User: The target is a helix-turn-helix transcriptional regulator from Bacillota.

Target sequence: MKRLRLIKARKSRGWTQAQTADKLGITPSFYGMIEQGARNPRLPLALAMEALFGLPASELFPDLFFGNKPNVTLPSMGHDATDKHADALDATGTE

Starting binder: MSEYERMASELLKELLKKYPELRKKYSEKEIMNLLEFLVKKGWVKSEENFGGMIDWVAEDLAAAQ

Predicted complex (target, then binder):
Amino acid sequence: MKRLRLIKARKSRGWTQAQTADKLGITPSFYGMIEQGARNPRLPLALAMEALFGLPASELFPDLFFGNKPNVTLPSMGHDATDKHADALDATGTE
Amino acid sequence: MSEYERMASELLKELLKKYPELRKKYSEKEIMNLLEFLVKKGWVKSEENFGGMIDWVAEDLAAAQ
């Protein structure tokens, strides 16, 4: 699950993934996986990312704070929405 | 005032119930200190995000050894 607010924060500063990874002291590959939601930052890295972007960790990594609970961010109530919840590849916490 | 401590205590119970092996690596006091920090920082707001938060904390504690 992509961490869209994190990606937007990086792009709004004009940084590449590699430049951002360098500022955080990690590899570009690991940083890219964090943005994709494939890896999670350890707590010290999450704190560093809060400081780097000036955003709370709950916005940068909402999946770690809320899991798959859309009632906090947005409800999926549209009946015309084929929003990915029927897609078994990248939906749900089966990963 | 003690609401932070109460929340952290409930988190500790859930964490050690799901990940009892952490007691071999850390004292309950060390874990409690971390959990209180996270509650005070606002990373834990309610029982609704305990599950995701204890999983993340457990992975972090396990990796730190």

Expert: All structures and outcomes here are computed predictions of the interface, not measurements.

User: What does A63D do in the first round?

Expert: It ranks about level with the start, which remains the baseline. A63, in the binder's fourth helix, rests against target R42. Aspartate keeps that contact and adds a backbone hydrogen bond, but forms no salt bridge despite its opposite charge.

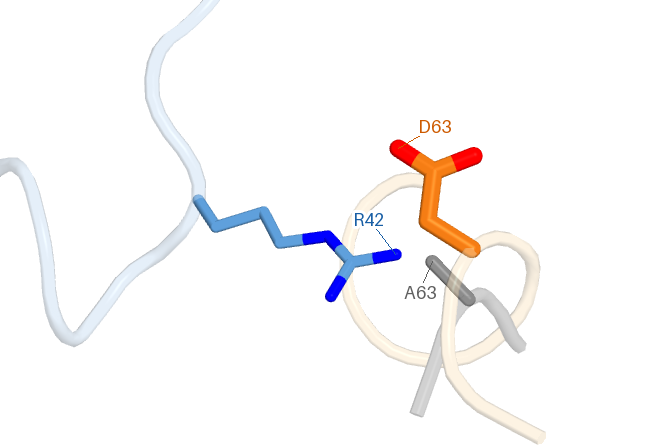
A63D beside target R42, with the old side chain gray, the new one orange and target residues blue. Only one of the repeated predictions is pictured each time, with dashes for its possible hydrogen bonds; the text goes by what most predictions agree on, which may be fewer bonds.

User: How about L34S, D60L and A63F together?

Expert: They score below the baseline and are dropped. No reliable binding pose emerges, so only the old contacts offer clues. Binder L34, in the third helix, lies against target L43, while D60, in the fourth, forms a salt bridge with target R42 and hydrogen-bonds to the L43 backbone. Serine offers less nonpolar surface and leucine cannot make those polar bonds, though the bulkier F63 could also contribute.

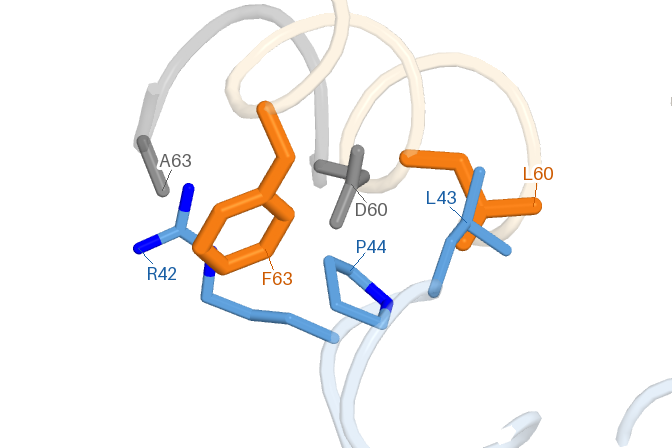
D60L and A63F, overlaid on the earlier pose, with target R42, L43 and P44.

User: And E48Y?

Expert: The ranking hardly moves, so E48 stays. This fourth-helix glutamate only grazes target K69. Tyrosine settles against target F66, but that aromatic contact apparently adds little.

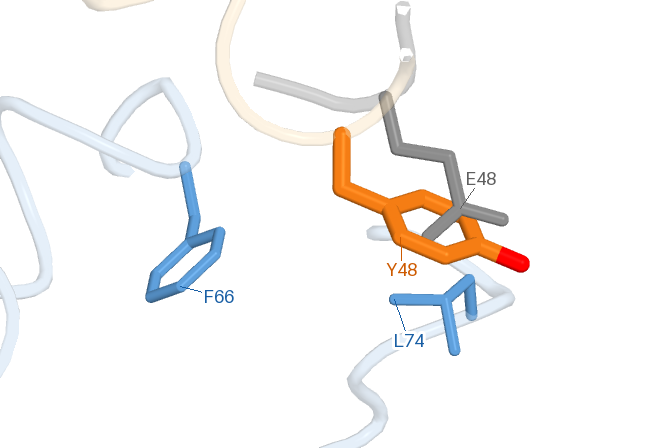
E48Y near target F66 and L74, with the old binder overlaid on the new pose.

User: What happens with G52I and A64Q?

Expert: The pair is computed to be neutral and is not kept. In the fourth helix, isoleucine turns glycine's faint contact with target L64 into real packing. Binder position 64, in the terminal loop, only brushes target R42 either way.

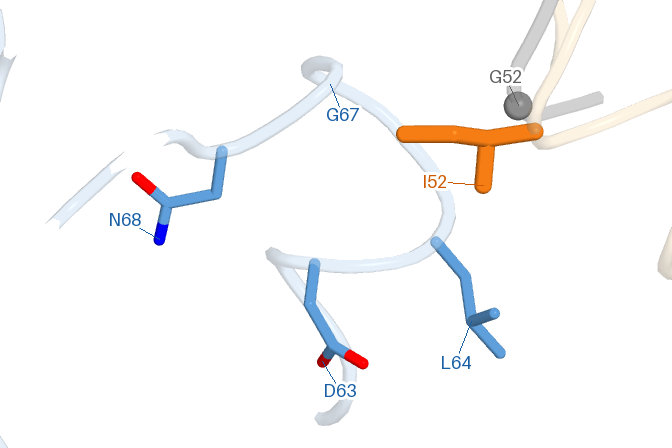
G52I with target D63, L64, G67 and N68.

User: What about N49M, G52A and D60F?

Expert: This combination ranks worse and is discarded. The binder's placement becomes uncertain. Its N49 had rested on target F65, and phenylalanine cannot reproduce D60's polar bonds to target R42 and L43. Losing D60 is a plausible cause, but it is not tested alone.

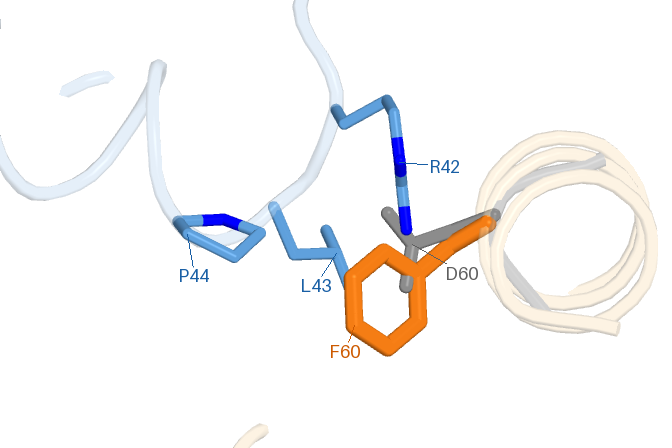
D60F, overlaid on the earlier pose, with target R42, L43 and P44.

User: How does N49Q fare?

Expert: It is expected to enhance affinity and becomes the baseline. Where the fourth-helix asparagine lay against target F65, glutamine hydrogen-bonds to that residue's backbone and packs against target F66. Its extra methylene may let it reach both at once.

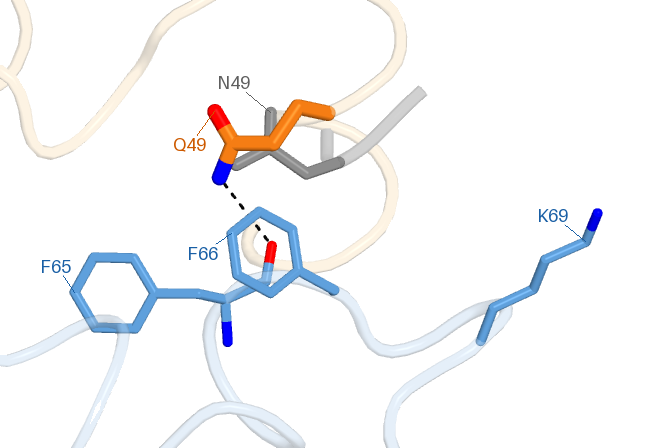
N49Q with target F65, F66 and K69.

User: What do M53R and D60E do?

Expert: They are computed to be strongly unfavorable, so the baseline stands. The prediction finds no convincing pose. Arginine puts a charge where binder M53 meets the nonpolar target F65. Glutamate keeps D60's charge but may be too long to engage both target R42 and the L43 backbone. Either could be responsible.

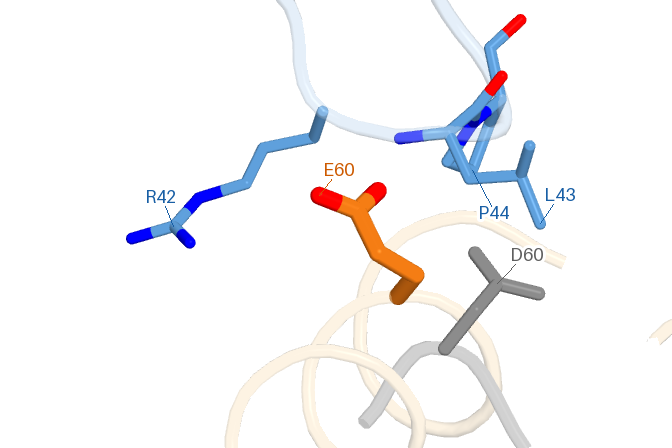
D60E with target R42, L43 and P44.

User: And K29R, K40R and G52P?

Expert: Together they score far above the baseline and replace it. Binder positions 29 and 40, in the third helix, make no lasting target contact before or after. G52 only skimmed target D63 through G67, whereas proline packs against F65, F66 and G67. Binder E59 also gains a hydrogen bond to target N40, and D60 packs against target R42, although Q49 loses its hydrogen bond.

Proline often disrupts helices, but near a helix's start it can be accommodated, and its rigid, nonpolar ring may suit these phenylalanines. It is the likeliest contributor, though not isolated.

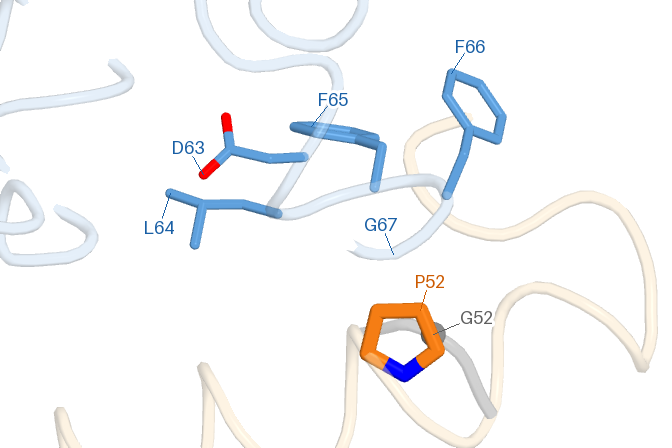
G52P with target D63, L64, F65, F66 and G67.

User: What comes of A63G and A64L?

Expert: They rank far worse and are not adopted. Glycine gives up most of binder A63's contact with target R42, and leucine at 64 remains as marginal as alanine. So small a contact change hardly explains the drop; glycine may also loosen the end of the helix.

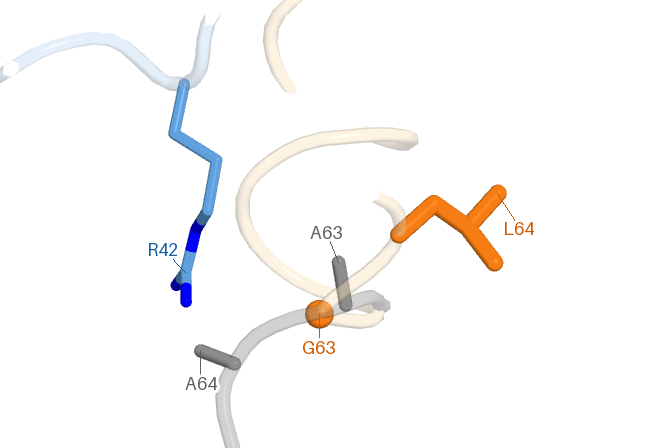
A63G and A64L near target R42, with the old binder overlaid on the new pose.

User: And A63E?

Expert: It scores about the same as the baseline, so alanine stays. Glutamate lies against target R42 without forming a salt bridge. As with aspartate, a negative charge here brings no apparent benefit.

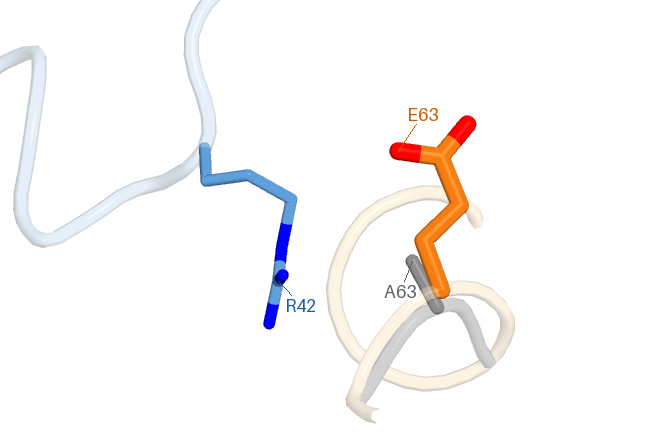
A63E beside target R42.

User: What about R40K, Q49N and P52G?

Expert: These reversions are expected to reduce affinity sharply and are rejected. The pose shifts, and binder position 40 still has no stable target contact. N49 hydrogen-bonds to the target F65 backbone but lacks glutamine's packing on F66, while G52 merely grazes target L64. This suggests the hydrogen bond cannot replace packing across target F65 through G67. K29R remains, so it is not enough by itself.

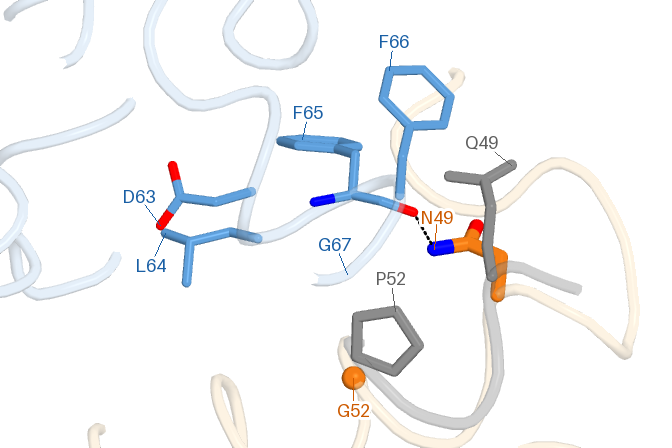
P52G and Q49N with target D63, L64, F65, F66 and G67.

User: How do M53F and A64D turn out?

Expert: They fall far below the baseline, which is unchanged. Binder M53 sat against target F65, but phenylalanine only skims L64 and F65, and neighboring P52 loses its packing on target F65 and F66. D64 gives up an already faint contact with target R42. A rigid aromatic ring may fit worse than flexible methionine, although the mutations are not separated.

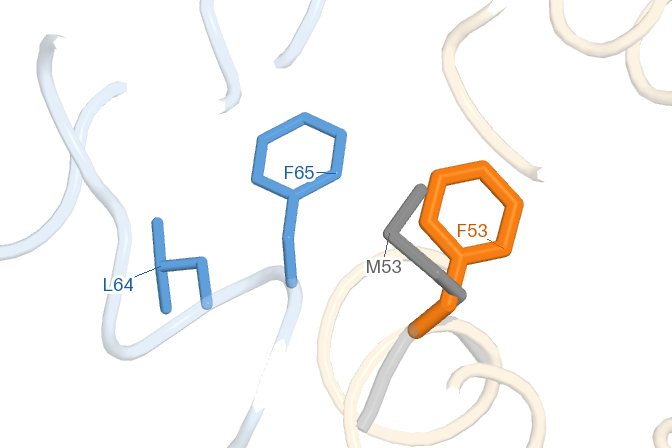
M53F near target L64 and F65, with the old binder overlaid on the new pose.

User: What is the effect of W56R and E59Q?

Expert: The pair is computed to be highly unfavorable and is set aside. No dependable pose remains. Binder W56, midway along the fourth helix, nestles among target L43, A46, L64 and F65 and hydrogen-bonds to the P41 backbone. Arginine probably suits that nonpolar pocket poorly. E59Q also alters the binder's hydrogen-bonding partner for target N40, so the blame may be shared.

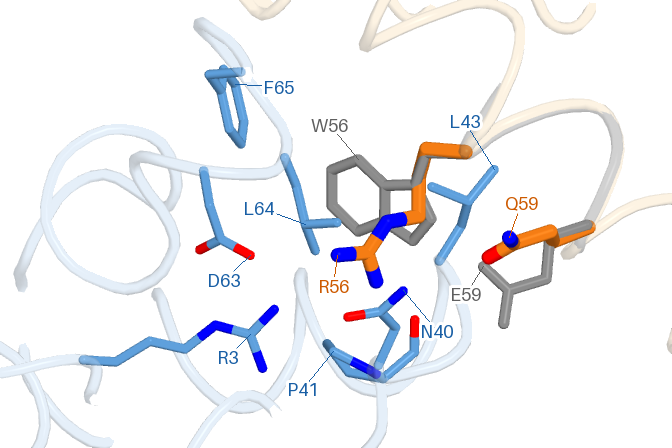
W56R and E59Q, overlaid on the earlier pose, with target N40, P41, L43, L64 and F65.

User: And P52T with A63D?

Expert: That variant ranks far worse, so the baseline holds. Threonine keeps contact with target F66 and G67 but trades packing on F65 for a hydrogen bond to its backbone, which binder Q49 also regains. D63 still rests on target R42, but binder E59 loses its bond to target N40, and D60 its packing on R42. Since A63D alone was neutral on an earlier baseline, losing proline is the likelier cause.

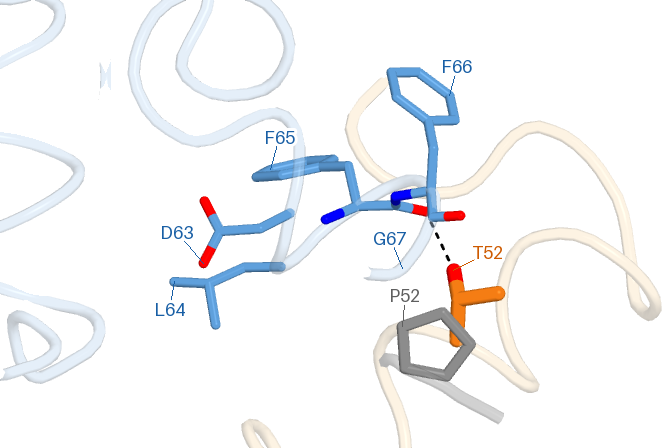
P52T with target D63, L64, F65, F66 and G67.

User: What about Q49W and P52Y?

Expert: They score far below the baseline and are not retained. The binder has no well-defined placement. Its Q49 and P52 had fitted against target F65 through G67, and two large aromatic side chains may crowd that surface.

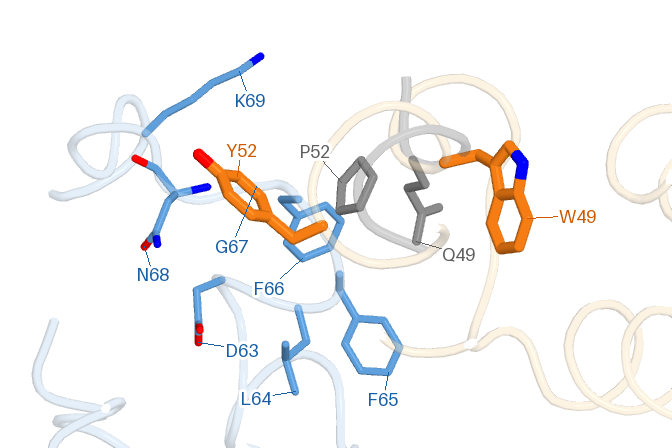
P52Y and Q49W, overlaid on the earlier pose, with target D63 through K69.

User: How do S9A and E59Y do?

Expert: They are computed to be favorable and give a new baseline. Binder E59 hydrogen-bonded to target N40; tyrosine bonds to the N40 backbone and also packs against N40 and R42. Binder Q49 recovers its bond to the target F65 backbone, while W43 loses contact with target A46. Tyrosine's mix of ring surface and hydrogen bonding probably helps. Position 9, in the binder's first helix, has no persistent target contact either way, but alanine could stabilize that helix.

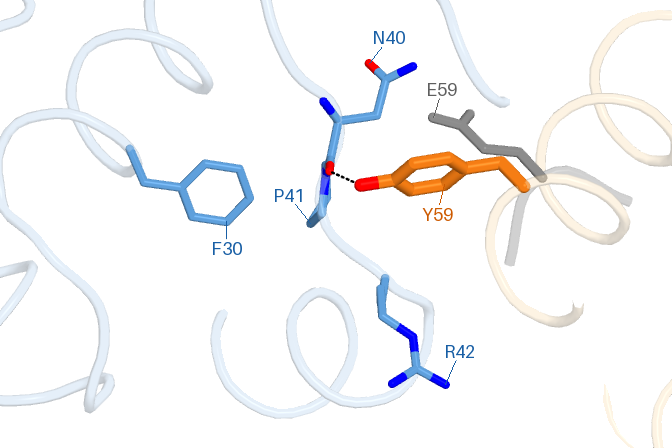
E59Y with target F30, N40, P41 and R42.

User: And K41L?

Expert: It is expected to reduce affinity greatly, so lysine stays. Binder K41, in the third helix, lays its hydrocarbon stem against target L47 and forms a salt bridge with target E50. Leucine loses the bridge and scarcely reaches L47, suggesting that this site needs both length and positive charge.

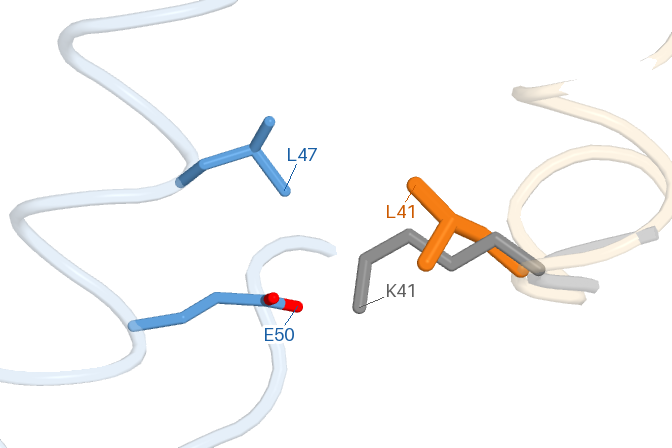
K41L with target L47 and E50.

User: Which design is best overall, and what does this target want?

Expert: The best carries S9A, K29R, K40R, N49Q, G52P and E59Y. It ranks far better than the start, with a confidently predicted interface.

Final binder: MSEYERMAAELLKELLKKYPELRKKYSEREIMNLLEFLVRKGWVKSEEQFGPMIDWVAYDLAAAQ

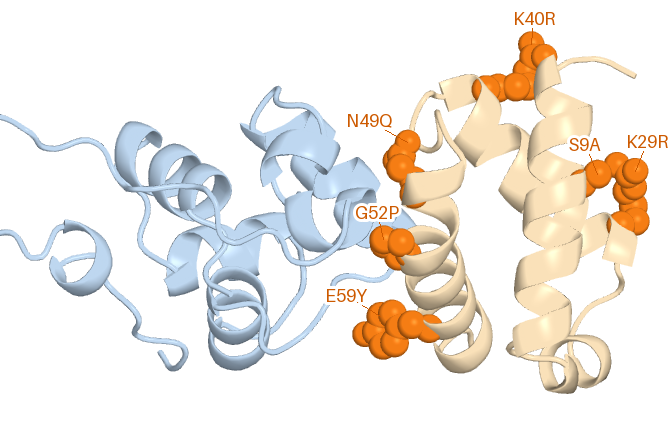
The final complex, with the target pale blue, the binder pale orange and side chains that differ from the start as orange spheres.

The predictions favor a nonpolar core: binder L34 against target L43, F37 against L47, and W56 among L43, A46, L64 and F65. Binder W43 covers target L47, A57 and F65 and hydrogen-bonds to E50, though neither it nor F37 is varied. Along target F65 through G67, the preferred binder residues are a long, polar Q49, a compact, rigid P52 and a flexible, nonpolar M53.

Around that core, the predictions favor a long, positive K41 for target E50, a short, acidic D60 for target R42 and the L43 backbone, and an aromatic, hydrogen-bonding Y59 for target N40 and R42. Alanine suffices at binder position 63, where acids add nothing.

The clearest thing to avoid is exchanging K41 for leucine. On evidence from combined mutations, the predictions also disfavor replacing P52 or D60, arginine at binder positions 53 or 56, large aromatics at 49, 52 or 53, and glycine at 63.